# Reshaping an antibody Fv against Sphingopyxis DnaA

The target is the chromosomal replication initiation ATPase DnaA from Sphingopyxis, possibly a single domain of it.

Target sequence: MIPTWYTPPPYIAITDRELVAHIARVHSMTAADLIGPAKHRAVCIVRWRAMKALRDKGRSLSSIARTFNRDHSSVSYALRRAG

Starting Fv, numbered sequentially along each chain: VH: QVQLQESGAELVRPGASVKLSCKASGYTIDQFATNWVKQRPGQGLEWIGNIVPRAEFTNYNQKFKDKATLTVDKSSNTAYIQLSSPTSEDSAVYYCTRIDKFFAYWGQGTTLTVSA VL: DIQLTQSPALMSASPGEKVTMTCSASSSVSELYWYQQKPRSSPKPWIYLNSKLASGVPARFSGSGSGTSYSLTISSMEAEDAATYYCQQHSFGLTTFGGGTKLELK

Predicted structure:
Amino acid sequence: MIPTWYTPPPYIAITDRELVAHIARVHSMTAADLIGPAKHRAVCIVRWRAMKALRDKGRSLSSIARTFNRDHSSVSYALRRAG
Amino acid sequence: QVQLQESGAELVRPGASVKLSCKASGYTIDQFATNWVKQRPGQGLEWIGNIVPRAEFTNYNQKFKDKATLTVDKSSNTAYIQLSSPTSEDSAVYYCTRIDKFFAYWGQGTTLTVSA
Amino acid sequence: DIQLTQSPALMSASPGEKVTMTCSASSSVSELYWYQQKPRSSPKPWIYLNSKLASGVPARFSGSGSGTSYSLTISSMEAEDAATYYCQQHSFGLTTFGGGTKLELK
């Protein structure tokens, strides 16, 4: 079951980048906010939700790491926190 | 189809707390952030804040953090804004809106008048 | 907080004239939105992601800009375009609107 913080409107089926941007907008953020370095709690929660959405879509840790310009261990940590 | 139906116009005395509602249909209210926007007569749009899915956090314009409290009731599929200690500065139309790519869905607005 | 300043606050145009209004941000923004509002009505989405027209918006409208400077242009004014236009951005969990540009038919 897809988490309630994320609803797949028709345009989400297009690209991973668009899914990240959608999740950001639902939280009044941009994809740039999530990919960037900000560490305060609200941004981190939403970043983790976006990473989890890509994971639930079937993307590898490596693919997610590249999308967020982060290392593998950061993504593994985020996925445990998003759950 | 997505609709946001806001509560009817309100007339309140200064200091009398008021709670305005925004009932969603066509989707489950906690699946998207619900935003609230204030517009005083003849003036521009002012973002008050939002309540994000699963109510894990709420973001407020700093101007409104001590004025407004945003909540969601999943069982009635309704979002609320509560305004504390209203003054004449709070007389305005209050809109609820749902963000997607942009603020695509707006309620019709609730007029609040704070009398002397 | 990022502030959005719209100019001019009030303008007029005759049918057929080109109209340009601006939205300046206090720091760089990546996603800029525009809304049209007519009296006694809720705002309507008009331009999203800097330059993309919302559904039903006439092709005479365009949006442009980047960084701190954005504009909305009407290539040829029509009577129905008289309205107030607001720019909007969101970042880091906060949303801001510009003060609006009221466009009147001359």
């Amino acid at each position: 079951m897809i988490p309630t913080w994320y609803t797949p409107p028709p345009y989400i089926a297009i690209t991973d980048r668009e899914l990240v941007a959608h999740i950001a907008r639902v939280h009044s953020m941009t994809a740039a906010d999530l990919i960037g370095p900000a560490k305060h709690r609200a941004v981190c929660i939403v970043r983790w939700r976006a990473m989890k959405a890509l994971r639930d879509k079937g993307r590898s840790l490596s693919s997610i790491a590249r999308t967020f310009n982060r290392d593998h261990s950061s993504v593994s940590y985020a996925l445990r926190r998003a759950g | 189809q997505v609709q946001l139906q806001e509560s009817g116009a309100e007339l309140v005395r200064p200091g009398a707390s008021v709670k305005l509602s925004c009932k969603a249909s066509g989707y489950t209210i906690d699946q998207f952030a619900t935003n609230w926007v204030k517009q005083r007569p003849g003036q521009g749009l002012e973002w008050i804040g939002n309540i994000v899915p699963r109510a894990e956090f709420t973001n407020y314009n700093q101007k409104f953090k001590d004025k407004a409290t945003l909540t969601v009731d999943k069982s009635s599929n309704t979002a609320y804004i509560q305004l504390s200690s209203p003054t004449s500065e709070d007389s305005a139309v209050y809109y609820c809106t749902r963000i997607d790519k942009f603020f695509a869905y707006w309620g019709q607005g609730t007029t609040l008048t704070v009398s002397a | 907080d990022i502030q959005l300043t719209q100019s001019p606050a009030l303008m007029s145009a005759s049918p057929g004239e080109k109209v340009t209004m601006t939205c300046s941000a206090s720091s760089s923004v990546s996603e800029l939105y525009w809304y049209q509002q007519k009296p006694r009505s809720s705002p309507k989405p008009w331009i999203y992601l800097n330059s993309k027209l919302a559904s039903g918006v006439p092709a005479r409208f365009s949006g442009s800009g980047s960084g701190t400077s954005y504009s909305l242009t009407i290539s040829s004014m029509e009577a129905e375009d008289a309205a107030t236009y607001y720019c909007q951005q969101h970042s880091f969990g906060l949303t801001t609107f510009g003060g609006g540009t009221k466009l009147e038919l001359k």

All structures and binding effects described here are computed, not measured.

## Side chains in CDR-L3 and CDR-H3

The first candidate, VL F92Y, leaves predicted affinity about the same. In CDR-L3, F92 lies against target D33, A38 and V43, and its backbone hydrogen-bonds to D33. Tyrosine keeps all of this and also reaches target H40, while VH P53 loses touch with target W5. The hydroxyl brings no net benefit, so the starting design remains the current lead.

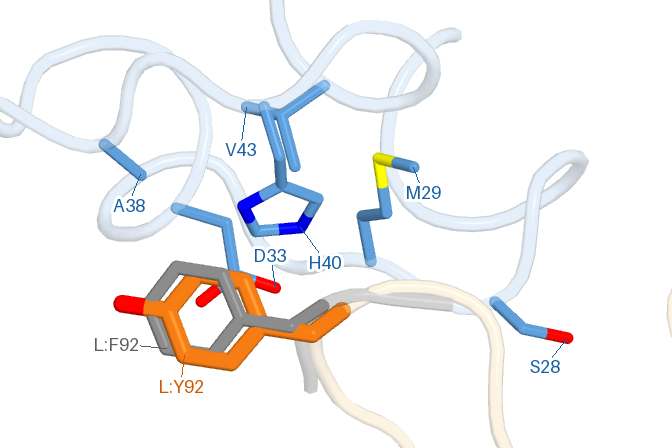
VL F92Y, with the old side chain in gray, the new one in orange, and target residues including D33, A38, H40 and V43 in blue. Throughout, dashed lines are the polar contacts of just the one model drawn; the text follows the consensus of the predictions, so the two can differ.

VH F102Y is predicted to be harmless, but no improvement. Neither ring holds a steady target contact from this CDR-H3 position in these models, so the hydroxyl presumably has little to act on. Phenylalanine stays.

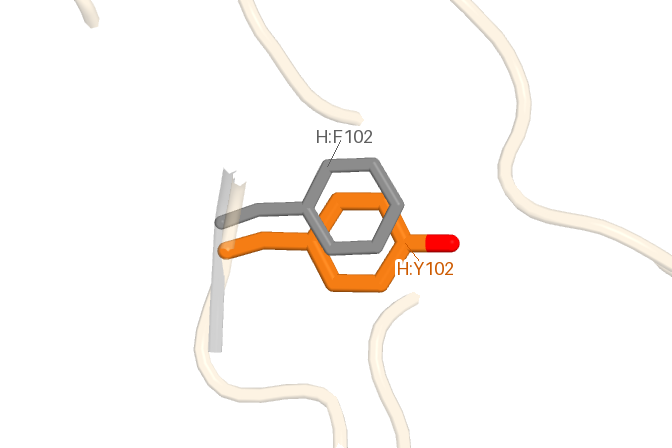
VH F102Y, with no target residue near enough to be drawn.

With VH K101L, predicted binding is far stronger. The CDR-H3 lysine only grazes target R25, whereas leucine settles against E18, A21 and H22 on a target helix. Its neighbors join in: VH D100 meets target H22 and makes a backbone hydrogen bond to R25, and VH F102 reaches target I12. The salt bridge from VL E31 to target R25 is lost.

A likely explanation is that leucine covers the helix face with a nonpolar side chain while removing a positive charge from beside an arginine, letting the loop sit closer. This candidate becomes the current lead.

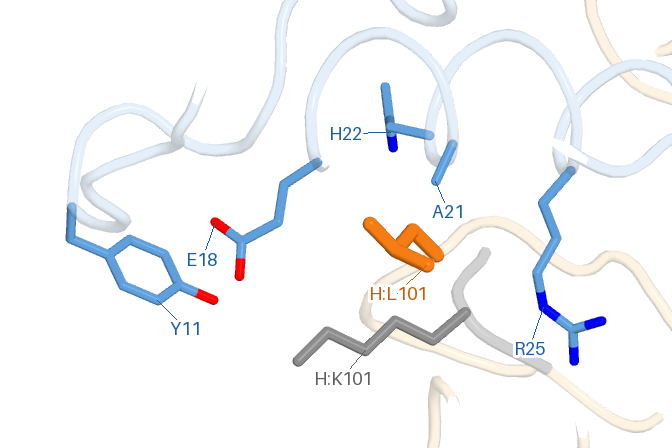
VH K101L with target Y11, E18, A21, H22 and R25.

## Around target R25 and S28

VH N50T gives a poorer predicted binder. The CDR-H2 asparagine hydrogen-bonds to target S28, which threonine hardly reaches, probably because its polar group sits closer to the backbone. VH F103 also loses target I12. New contacts from VH A33 to target H27 and VH F57 to target M29 do not compensate, and N50 is kept.

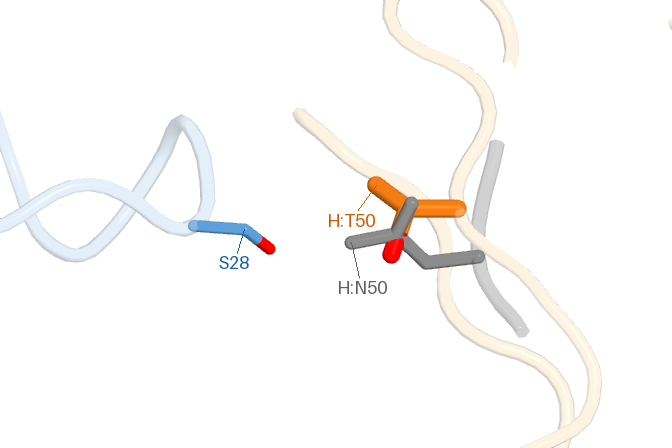
VH N50T beside target S28.

For VH D100G, predicted affinity is essentially unchanged. Glycine gives up the aspartate's contact with target H22 and its backbone hydrogen bond to R25. VH L101 shifts from target E18 and A21 to R25, and that arginine loses VH I99 but gains VL L49 and a salt bridge with VL E31. The gains seem to offset the losses, and the change is not carried forward.

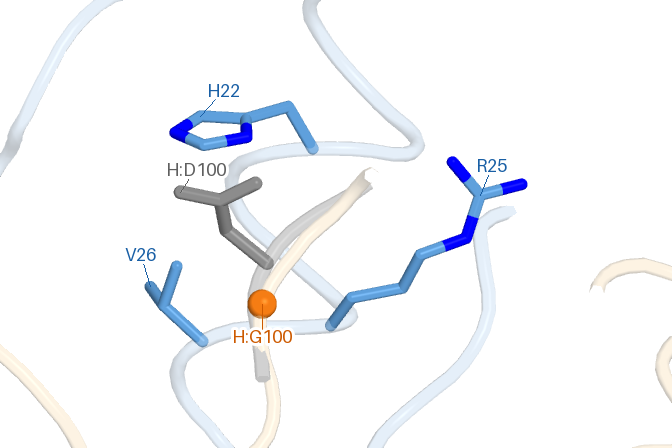
VH D100G with target H22, R25 and V26.

VL Y33P makes little difference to predicted binding. The CDR-L1 tyrosine rests against target R25, while proline only brushes it. Hydrogen bonds to that arginine from VL H90 and the VH D100 backbone disappear, but VL H90 picks up target T30 and VH F57 picks up target H27. This may be another even trade, and the current lead stands.

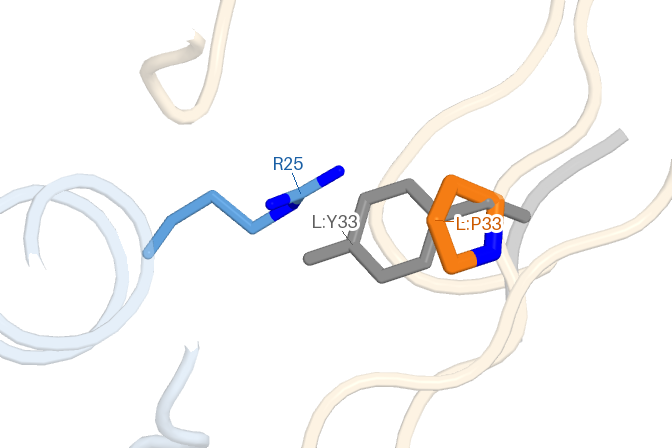
VL Y33P beside target R25.

At the same position, VL Y33W is expected to hurt. Tryptophan still lies against target R25, but CDR-H3 suffers: VH D100 loses its backbone hydrogen bond to that arginine, and VH F102 and F103 both leave target I12. The larger ring may displace the neighboring loop, at a cost that new VH contacts with target V26 and H27 fail to cover. Tyrosine stays.

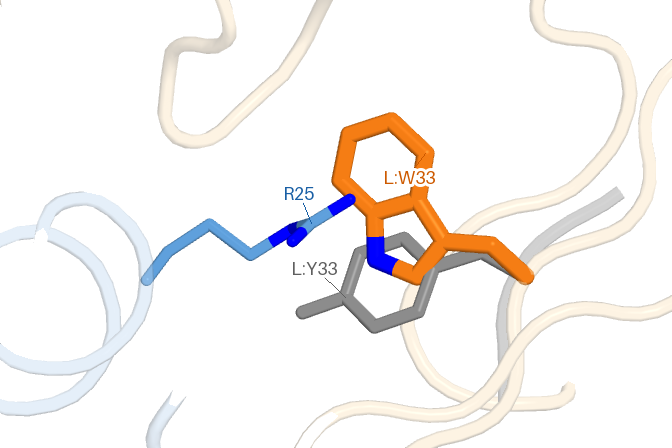
VL Y33W beside target R25.

## CDR-H1 and the CDR-L3 surface

VH Q31E is about as good a predicted binder as the current lead and is not adopted. The CDR-H1 glutamine sits against target W5, whereas glutamate makes only a glancing contact with target V26. VH F103 loses target I12 as well. Apparently this glutamine's contact is dispensable, and a negative charge earns nothing here.

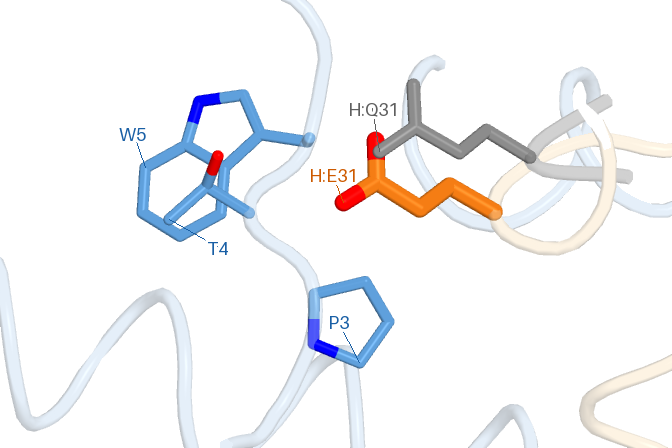
VH Q31E near target P3, T4 and W5.

Predicted affinity is lower with VL F92S. Serine preserves the backbone hydrogen bond to target D33 but cannot cover the patch formed by D33, A38, H40 and V43. No other contact changes, which points fairly directly to the ring's packing as the missing contribution. F92 is retained.

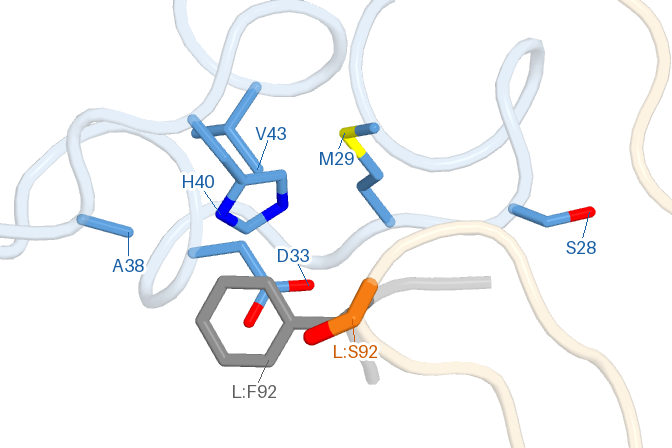
VL F92S with target residues including D33, A38, H40 and V43.

VL H90Q yields a better predicted binder. In this CDR-L3 position, glutamine does what histidine does: it hydrogen-bonds to target R25 and the M29 backbone, and nestles against R25, S28 and M29. The gains appear in CDR-H2, where the VH P53 backbone hydrogen-bonds to target R49 and VH E56 meets target I45.

The local contacts do not explain the improvement, though a more flexible amide might allow the whole Fv to seat better. The current lead now carries VH K101L and VL H90Q.

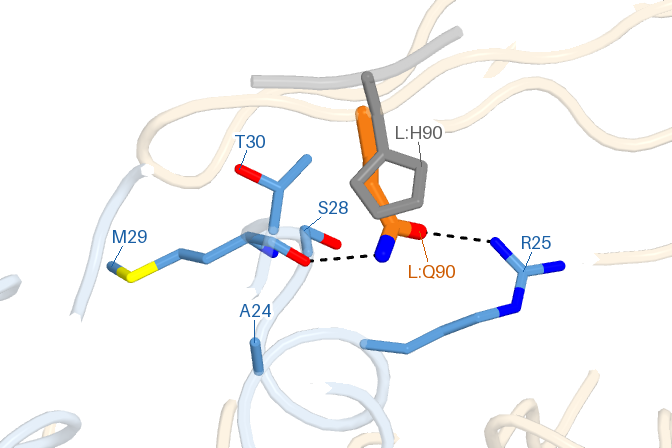
VL H90Q with target A24, R25, S28, M29 and T30.

## Where VH and VL meet target R25

VL Y33A weakens predicted binding. Alanine scarcely reaches target R25, which the tyrosine lies against, and VH P53 comes away from target W5, V26 and H27. Gains elsewhere, including a backbone hydrogen bond between VH A33 and target V26, fall short, so Y33 stays. Proline also gives up the ring, on the previous lead and without a penalty, so the wider shift may matter more than the lost ring itself.

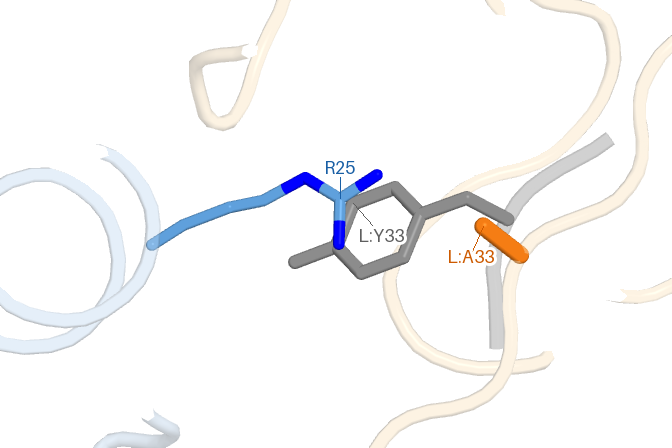
VL Y33A beside target R25.

With VL Q90W, predicted affinity is far lower. Tryptophan still touches target R25 and S28, but loses M29 and the glutamine's hydrogen bonds to R25 and the M29 backbone. The CDR-H2 contacts that arrived with glutamine vanish too, although VL E31 regains its salt bridge to target R25. Since histidine and glutamine both make those hydrogen bonds, the site seems to suit a moderately sized polar group. Q90 is kept.

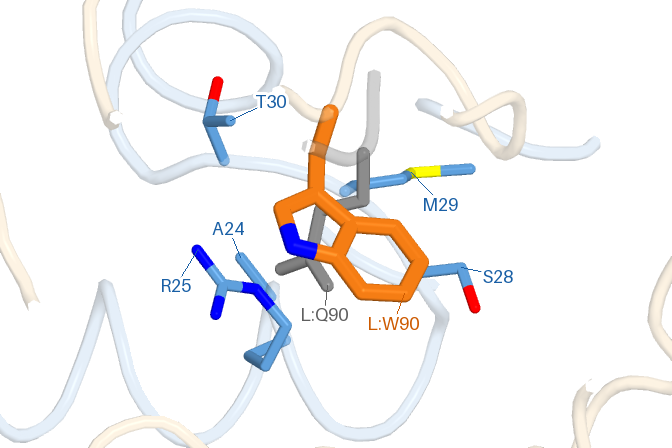
VL Q90W with target A24, R25, S28, M29 and T30.

VH I99F is predicted to be harmful. Both residues contact target R25 from CDR-H3, and with phenylalanine that arginine even gains a salt bridge from VL E31 and a hydrogen bond to its backbone from VL Q90. However, VH D100 loses target H22, and VH P53 loses target W5 and V26. The extra bulk plausibly nudges VH out of position, and isoleucine remains.

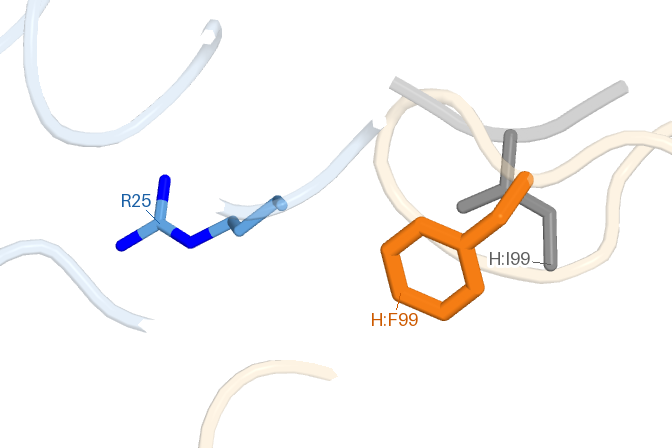
VH I99F beside target R25.

## The tip of CDR-L3

VL F92I makes a far poorer predicted binder and is set aside. Isoleucine still touches target D33 and V43, but loses A38, H40 and the backbone hydrogen bond to D33. VH also rearranges, with P53 leaving target W5, V26 and H27 as other contacts form nearby. Phenylalanine, tyrosine and even serine keep that hydrogen bond, so isoleucine's branch next to the backbone may distort the loop. Hydrophobicity alone seems insufficient here.

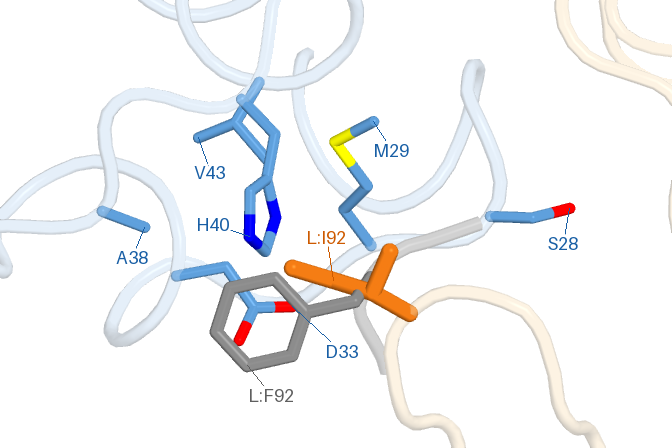
VL F92I with target residues including D33, A38, H40 and V43.

For VL G93S, predicted binding is weaker. Glycine makes a main-chain hydrogen bond with the backbone of target S28, whereas serine holds no steady target contact. CDR-H2 also loses contacts with target V26, I45 and R49, although VH F102 gains target P9. Glycine can adopt backbone angles that other residues find costly, which may be what this loop needs. The current lead is unchanged.

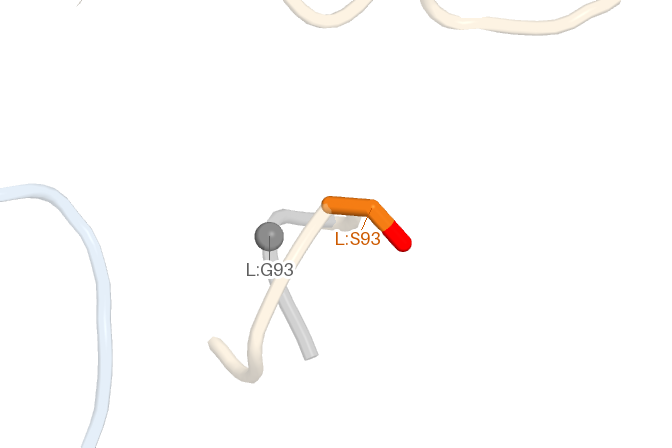
VL G93S, with the old binder laid onto the new pose and no target residue near enough to be drawn.

## The whole interface

The best design carries VH K101L/VL H90Q, and its predicted affinity is far higher than that of the starting Fv. Its interface is modelled with confidence.

Final sequence: VH: QVQLQESGAELVRPGASVKLSCKASGYTIDQFATNWVKQRPGQGLEWIGNIVPRAEFTNYNQKFKDKATLTVDKSSNTAYIQLSSPTSEDSAVYYCTRIDLFFAYWGQGTTLTVSA VL: DIQLTQSPALMSASPGEKVTMTCSASSSVSELYWYQQKPRSSPKPWIYLNSKLASGVPARFSGSGSGTSYSLTISSMEAEDAATYYCQQQSFGLTTFGGGTKLELK

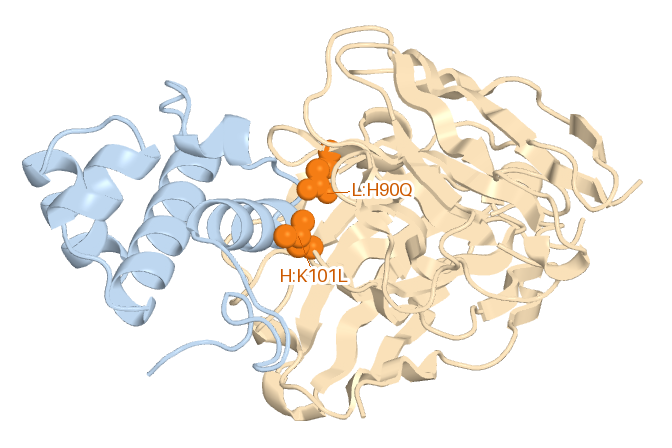
The final complex, with the target in pale blue, the binder in pale orange, and the VH K101L/VL H90Q side chains as orange spheres.

The predictions favor a nonpolar side chain, leucine over lysine, at VH 101 against target E18, A21 and H22. In CDR-L3 they favor glutamine at VL 90 to hydrogen-bond with target R25 and the M29 backbone, an aromatic ring at VL 92 over target D33, A38, H40 and V43, and glycine at VL 93 against the target S28 backbone. Asparagine at VH 50 supplies another hydrogen bond to that serine. VH 31, 100 and 102 each tolerate the one replacement tried.

They disfavor extra bulk around target R25, whether tryptophan at VL 33 or 90 or phenylalanine at VH 99. They also argue against alanine at VL 33, serine or isoleucine at VL 92, serine at VL 93 and threonine at VH 50. Many of these changes disturb contacts in other loops, so the modelled preference is for side chains that fit their own patch while leaving CDR-H2 and CDR-H3 seated.